The target is the HTH-type transcriptional regulator NsrR from Alicyclobacillus.

Target sequence: MNLTLFTDYALRVLIYTANQPAGKLVQVDEIARVYGISRNHLTKAVHRLGQVGYLETVRGRGGGMRLAMPPNDIRIGDVVRDGRRLRRSGVLCER

Starting minibinder: SREEEIRFIEELRRELDRVEASRASDAEKRRRIRRLILDIGISALPGAIYYRFYVLLAEVDGERSVDEVIRRLRRLLREALRYLREAEREEQ

All structures and binding changes described here are computed predictions, not measurements.

## Step 1: G41P

Gly41, in a binder loop, only brushes target Ile74 and Arg75. With G41P, the binder is predicted to hold the target far more firmly. Pro41 rests against target Asn72, and nearby binder Leu45 now meets target Ile15 and Ile76. Proline restricts the backbone, so it may hold the loop in a shape that fits. This design becomes the running best.

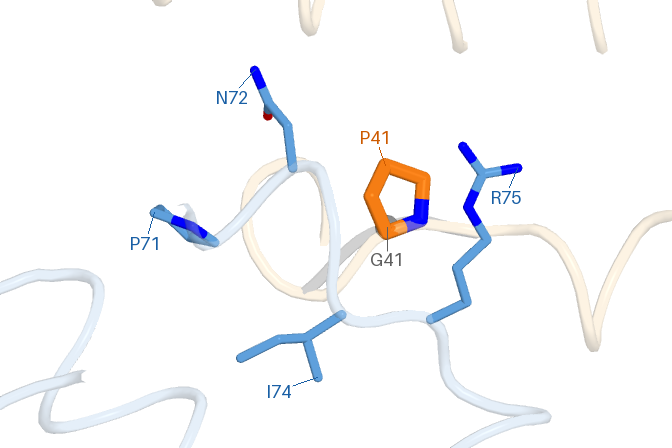
G41P near target Asn72, Ile74 and Arg75, with the old residue gray, the new one orange and target residues blue. Dashes in these pictures mark polar contacts in a single prediction; the text follows the consensus of the predictions, so the two can differ.

## Step 2: L38E

Leu38, in the binder's second helix, touches target Met1 and Gly77 and forms backbone hydrogen bonds with Ile76 and Gly77. When you put L38E into the binder, predicted affinity falls sharply. Glu38 gains a salt bridge to target Arg81 but loses Met1 and the bond to Ile76. The charge pair apparently cannot replace leucine's fit, and Leu38 stays.

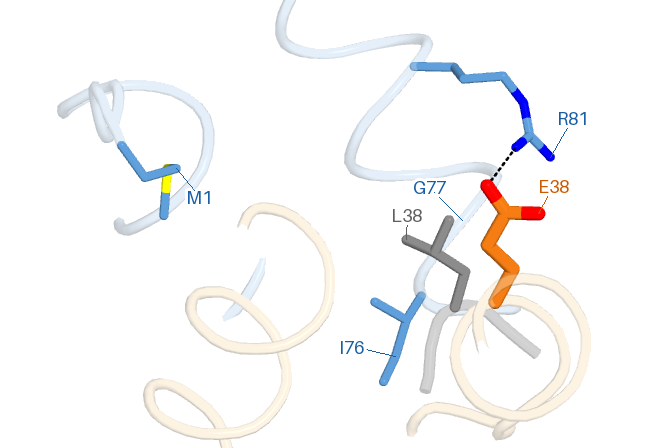
L38E beside target Met1, Ile76, Gly77 and Arg81.

## Step 3: L38V/Y51Q

This step shortens the same leucine and replaces Tyr51, which leans on target Asp8 from the binder's third helix. The prediction for L38V/Y51Q is strongly affinity-reducing. Val38 loses target Met1 and the backbone bond to Ile76, while Gln51 only grazes target Asp8 and Arg12. Either loss of packing could be responsible, and neither mutation is kept.

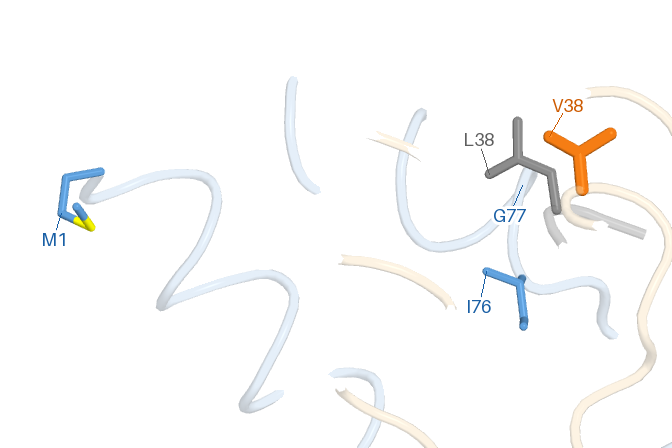
L38V beside target Met1, Ile76 and Gly77.

## Step 4: Y54K/L57M

In the binder's third helix, Tyr54 contacts target Leu3, Thr7, Asp8 and Leu11 and hydrogen-bonds to the Thr4 backbone. Binder Leu57 touches target Met1 and Leu3. Carrying Y54K/L57M, the binder outperforms the running best in predicted binding.

Lys54 forms a salt bridge with target Asp8, though it sits near the like charge of Arg12. Met57 keeps leucine's partners and adds a backbone hydrogen bond to target Met1. Either new interaction may explain the gain, and both mutations join G41P in the running best.

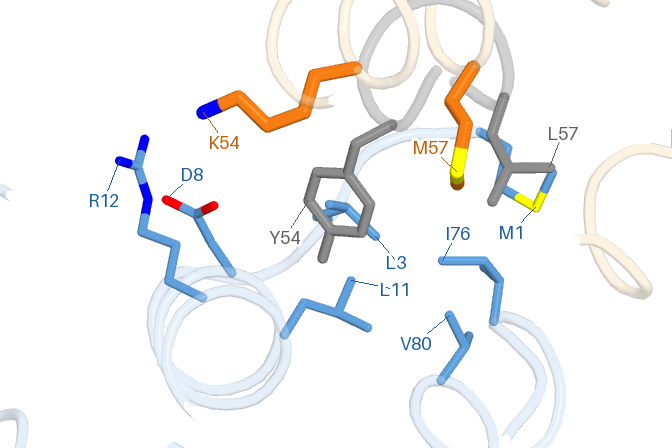
Y54K/L57M among target Met1, Leu3, Asp8, Leu11 and Arg12.

## Step 5: L45E

Binder loop residue Leu45 lies against target Ile76. With L45E, the binder is expected to hold the target much less firmly. Glu45 still reaches Ile76, but binder Ile42 loses it, and hydrogen bonds to target Asn19 disappear. Placing a charge against this nonpolar surface is probably costly, and the mutation is dropped.

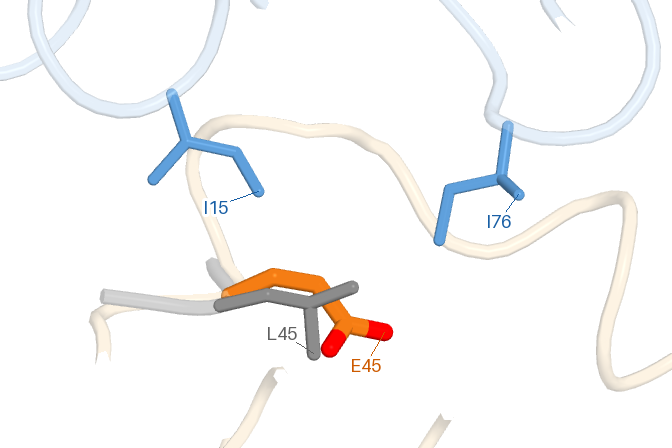
L45E beside target Ile15 and Ile76.

## Step 6: R2E/Y50I

Arg2, near the binder's N-terminus, hydrogen-bonds to target Asn19. Tyr50, in its third helix, hydrogen-bonds to target Asp8 and covers Leu11, Arg12 and Ile15. When you introduce R2E/Y50I, computed affinity drops steeply.

Glu2 has no lasting contact, and Ile50 touches only target Ile15 and Tyr35. Isoleucine lacks tyrosine's broad ring and hydroxyl, which may matter, but the two mutations cannot be separated here. Both are discarded.

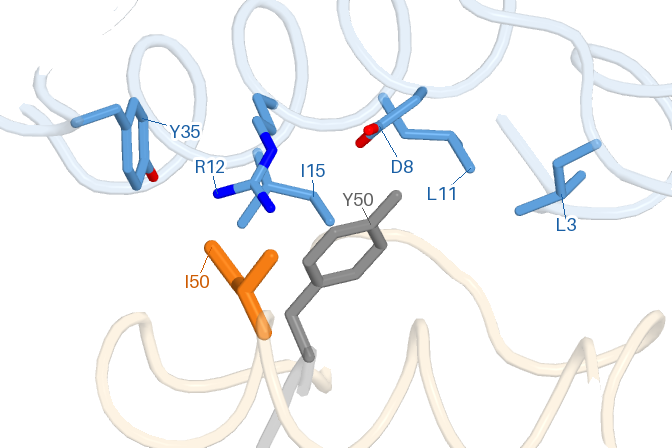
Y50I among target Asp8, Leu11, Arg12, Ile15 and Tyr35.

## Step 7: L38D/K54Y

Binder Leu38 sits against target Met1 and Gly77, while Lys54 pairs with target Asp8. L38D/K54Y is modelled as strongly affinity-reducing. Asp38 keeps the backbone bonds and bridges to target Arg81 but loses Met1. Tyr54 trades the salt bridge for wider packing and a hydrogen bond to target Thr4. As in step 2, an acid seems a poor substitute for Leu38, although both mutations may contribute. The running best stands.

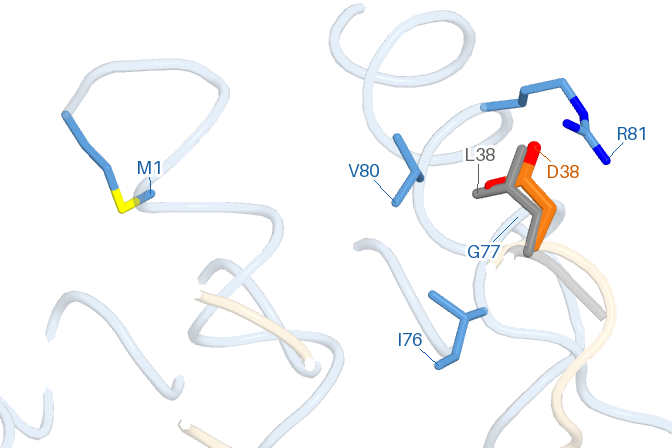
L38D beside target Met1, Gly77 and Arg81.

## Step 8: K54Y

Here binder Lys54, the partner of target Asp8, returns to tyrosine on its own. The binder carrying K54Y falls short of the running best in predicted binding. Tyr54 touches target Leu3 and Asp8 without a salt bridge, suggesting that charge pairing is worth more here than a ring. The loss is smaller than in step 7, which implicates L38D there too. Lys54 stays.

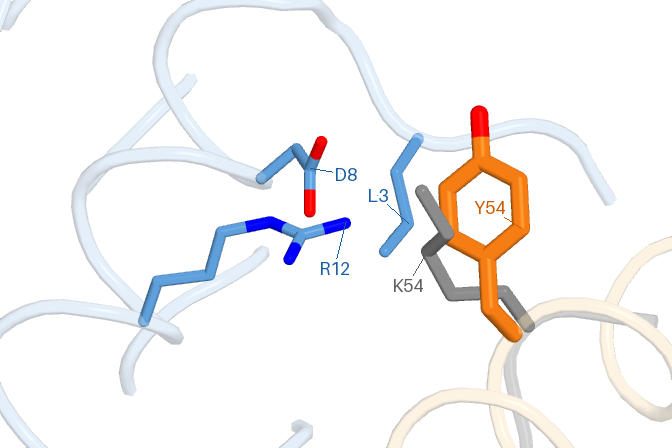
K54Y beside target Leu3, Asp8 and Arg12.

## Step 9: R2L

Binder Arg2 offers a hydrogen bond to target Asn19. With R2L, the modelled hold on the target weakens. Leu2 finds no stable partner, and binder Ile42 loses contact with target Ile15 and Ile76. The missing polar contact, the altered loop packing or both may account for this, and Arg2 is retained.

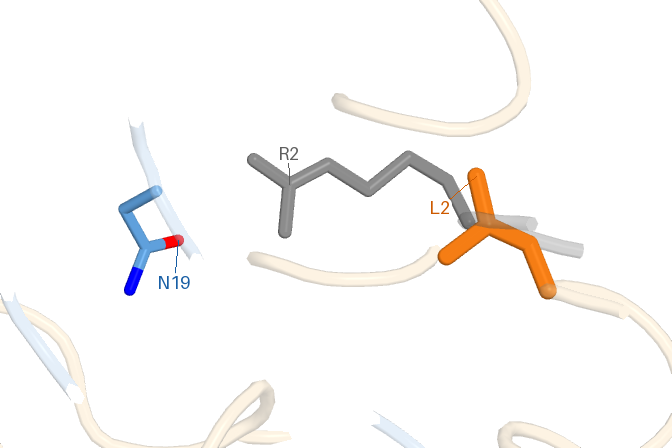
R2L near target Asn19.

## Step 10: I42L/L45F

Binder Ile42 nestles among target Leu14, Ile15, Ile74 and Ile76, with a backbone bond to Ile74, and binder Leu45 touches Ile76. When you put in I42L/L45F, predicted affinity falls a long way.

Leu42 exchanges target Ile76 for Ala18, while Phe45 adds target Ile15 and a hydrogen bond from its backbone to Asn19. Elsewhere, binder Leu38 loses its backbone bond to target Ile76. The new shapes may displace the loop despite being hydrophobic. Neither is kept.

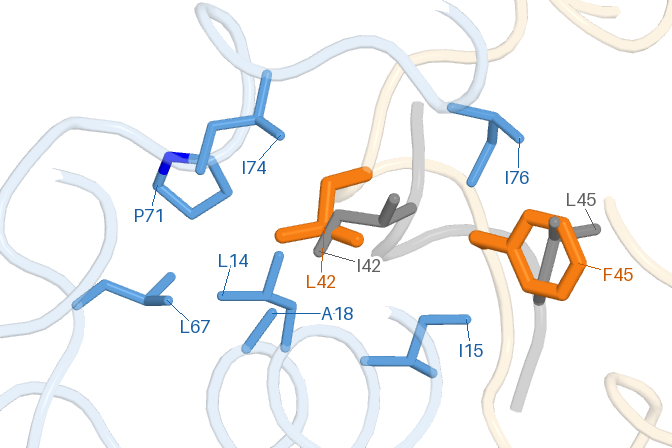
I42L/L45F among target Leu14, Ile15, Ala18, Ile74 and Ile76.

## Step 11: L45M/P46L

Binder Leu45 contacts target Ile76, and its neighbor Pro46 skims target Ile15 and Asn19. The computed verdict on L45M/P46L is strongly affinity-reducing. Met45 adds target Ile15, Leu46 remains peripheral, and binder Ile42 loses target Ile76. A flexible methionine and the removal of proline could each loosen the loop. The pair is dropped.

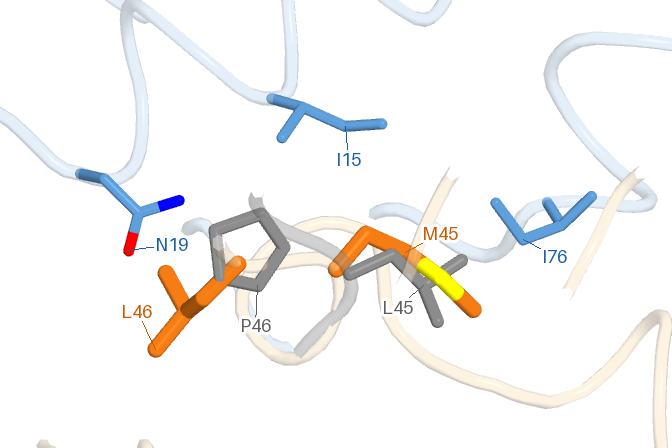
L45M/P46L near target Ile15, Asn19 and Ile76.

## Step 12: L45I

This mutation moves the side-chain branch of binder Leu45, which rests on target Ile76, closer to the backbone. Carrying L45I, the binder surpasses the running best in predicted binding.

Ile45 spans target Ile15 and Ile76, and its backbone hydrogen-bonds to Asn19. Binder Glu4 gains a bond to target Asn72, while binder Arg2 loses its bond to Asn19. Phe45 has the same partners in step 10, so the advantage may lie in isoleucine's compact, less flexible shape. L45I joins the running best.

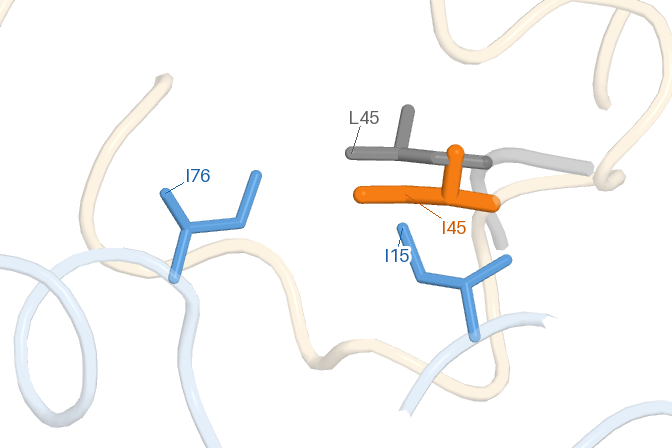
L45I beside target Ile15 and Ile76.

## Step 13: E4K

Glu4, in the binder's first helix, now hydrogen-bonds to target Asn72. With E4K, the binder is predicted to hold the target about as firmly. Lys4 hardly reaches Asn72, which suggests that this bond adds little. The mutation is not carried forward.

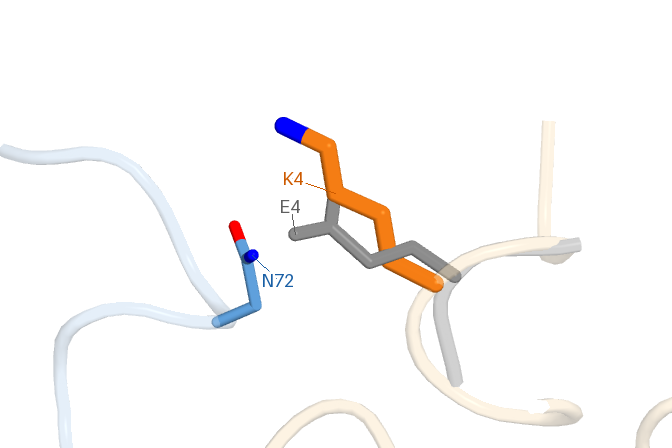
E4K near target Asn72.

## Step 14: D61A

Asp61, in the binder's third helix, makes only glancing contact with target Met1. When you introduce D61A, predicted affinity holds. Ala61 is similarly marginal, so the charge here seems unimportant to the interface. The running best is unchanged.

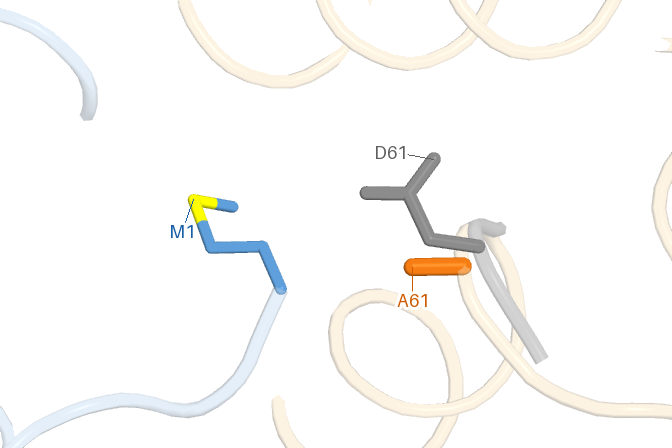
D61A near target Met1.

## Step 15: P41M/A58S

Binder Pro41 lies against target Asn72 and Arg75, while Ala58 in the third helix brushes target Met1 and Asn2. P41M/A58S is predicted to be strongly affinity-reducing. The variant cannot be placed reliably on the target, so its contacts offer no explanation. Losing proline's restraint would fit step 1, but A58S may also contribute. Both are discarded.

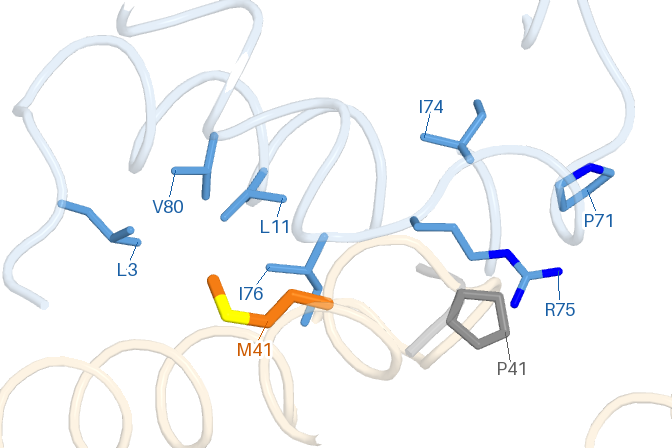
P41M, laid onto the earlier design's pose, near target Pro71, Ile74, Arg75 and Ile76.

## Step 16: I42V

Binder Ile42 touches target Leu14, Ile15 and Ile74 and shares a backbone bond with Ile74. The binder carrying I42V roughly matches the running best in predicted binding. Val42 preserves all these contacts, perhaps because it branches next to the backbone as isoleucine does. With no clear gain, Ile42 stays.

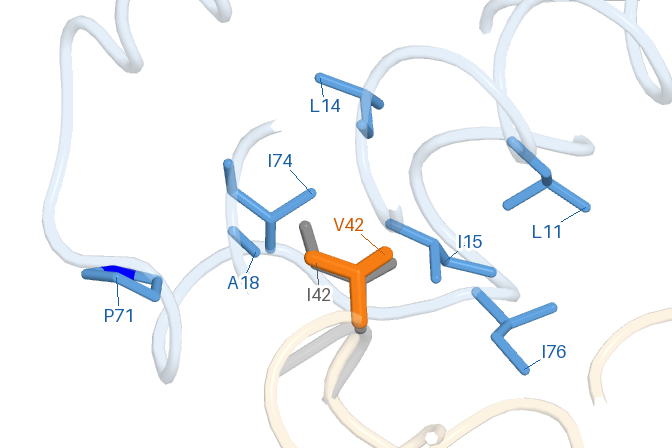
I42V among target Leu14, Ile15 and Ile74.

## Step 17: P46A

Binder Pro46 only skirts target Ile15 and Asn19. With P46A, the binder is expected to grip the target less firmly. Ala46 scarcely meets Asn19, and small contact changes elsewhere do not clearly explain the loss. Proline may serve to shape the loop, which would also fit step 11, and it is retained.

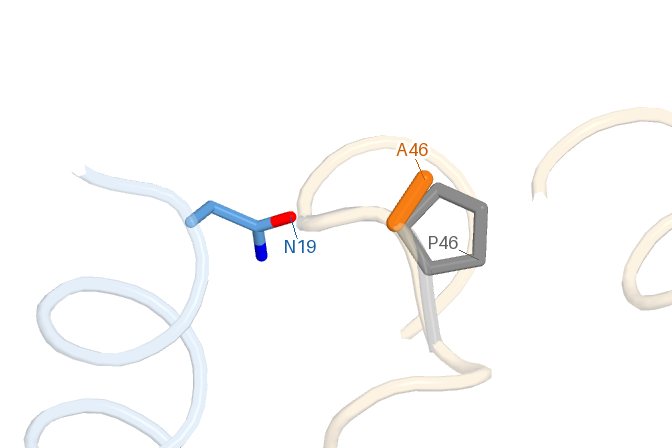
P46A near target Asn19.

## Step 18: R2K

In the running best, binder Arg2 now only grazes target Asn19. When you put in R2K, computed affinity stays about level. Lys2 lightly touches target Ala18 and Asn19. The swap keeps the charge and, unlike step 9, has no hydrogen bond to break, which may explain the tolerance. It is not adopted.

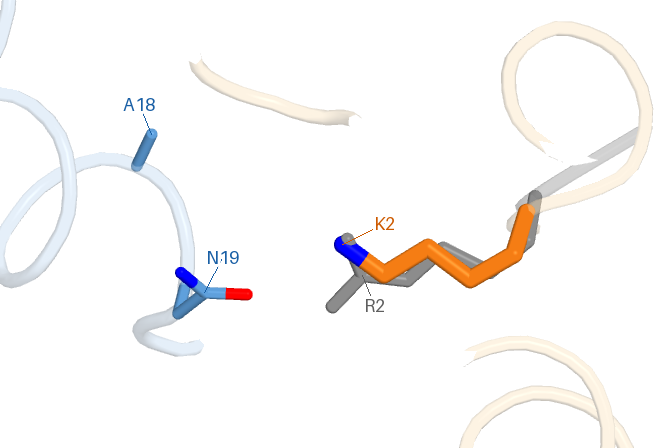
R2K near target Ala18 and Asn19.

## Step 19: E5D

Glu5, in the binder's first helix, is just within reach of target Asn72. The prediction for E5D is affinity-neutral. Asp5 remains at the fringe, where side-chain length seems to matter little, and a new hydrogen bond from binder Ser43 to the target Asn72 backbone brings no evident benefit. Glu5 stays.

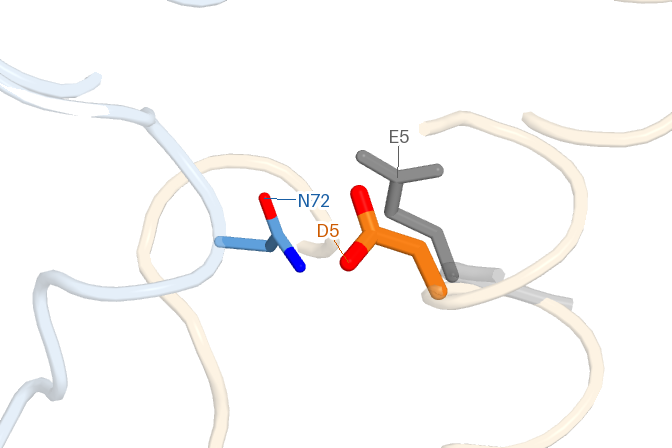
E5D near target Asn72.

## What this target wants

The overall best design comes from step 12 and carries G41P/L45I/Y54K/L57M. It is predicted to bind far better than the starting design, with a confidently modelled interface.

Final sequence: SREEEIRFIEELRRELDRVEASRASDAEKRRRIRRLILDIPISAIPGAIYYRFKVLMAEVDGERSVDEVIRRLRRLLREALRYLREAEREEQ

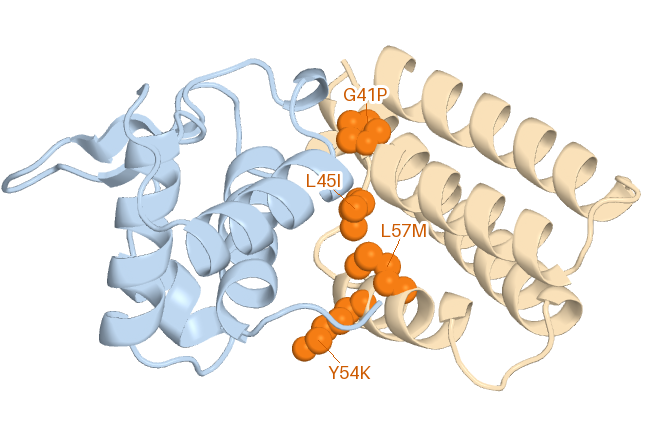
The final complex, with the target pale blue, the binder pale orange and the side chains that differ from the start as orange spheres.

The predictions favor a well-defined binder loop laid over target Leu14, Ile15, Ile74 and Ile76. Backbone hydrogen bonds fasten binder Leu38, Ile40 and Ile42 to target Gly77, Ile76 and Ile74, respectively. This stretch does best with leucine at 38, prolines at 41 and 46, isoleucine or valine at 42, and isoleucine at 45.

On the binder's third helix, the favored arrangement has Tyr50 covering target Leu11, Arg12 and Ile15 and bonding to Asp8, with a positive Lys54 pairing with that same aspartate. Binder Met57 meets target Met1 and Leu3, though its own contribution is never isolated.

The predictions argue against acids at binder positions 38 and 45, even where a salt bridge forms at 38, and against removing the loop prolines. Leucine at 2 is unfavorable when it displaces a hydrogen bond. Valine at 38, leucine at 42, phenylalanine or methionine at 45, isoleucine at 50 and glutamine at 51 are suspect, but appear only in paired mutations. Peripheral positions 4, 5 and 61 tolerate the changes tried, with no predicted gain.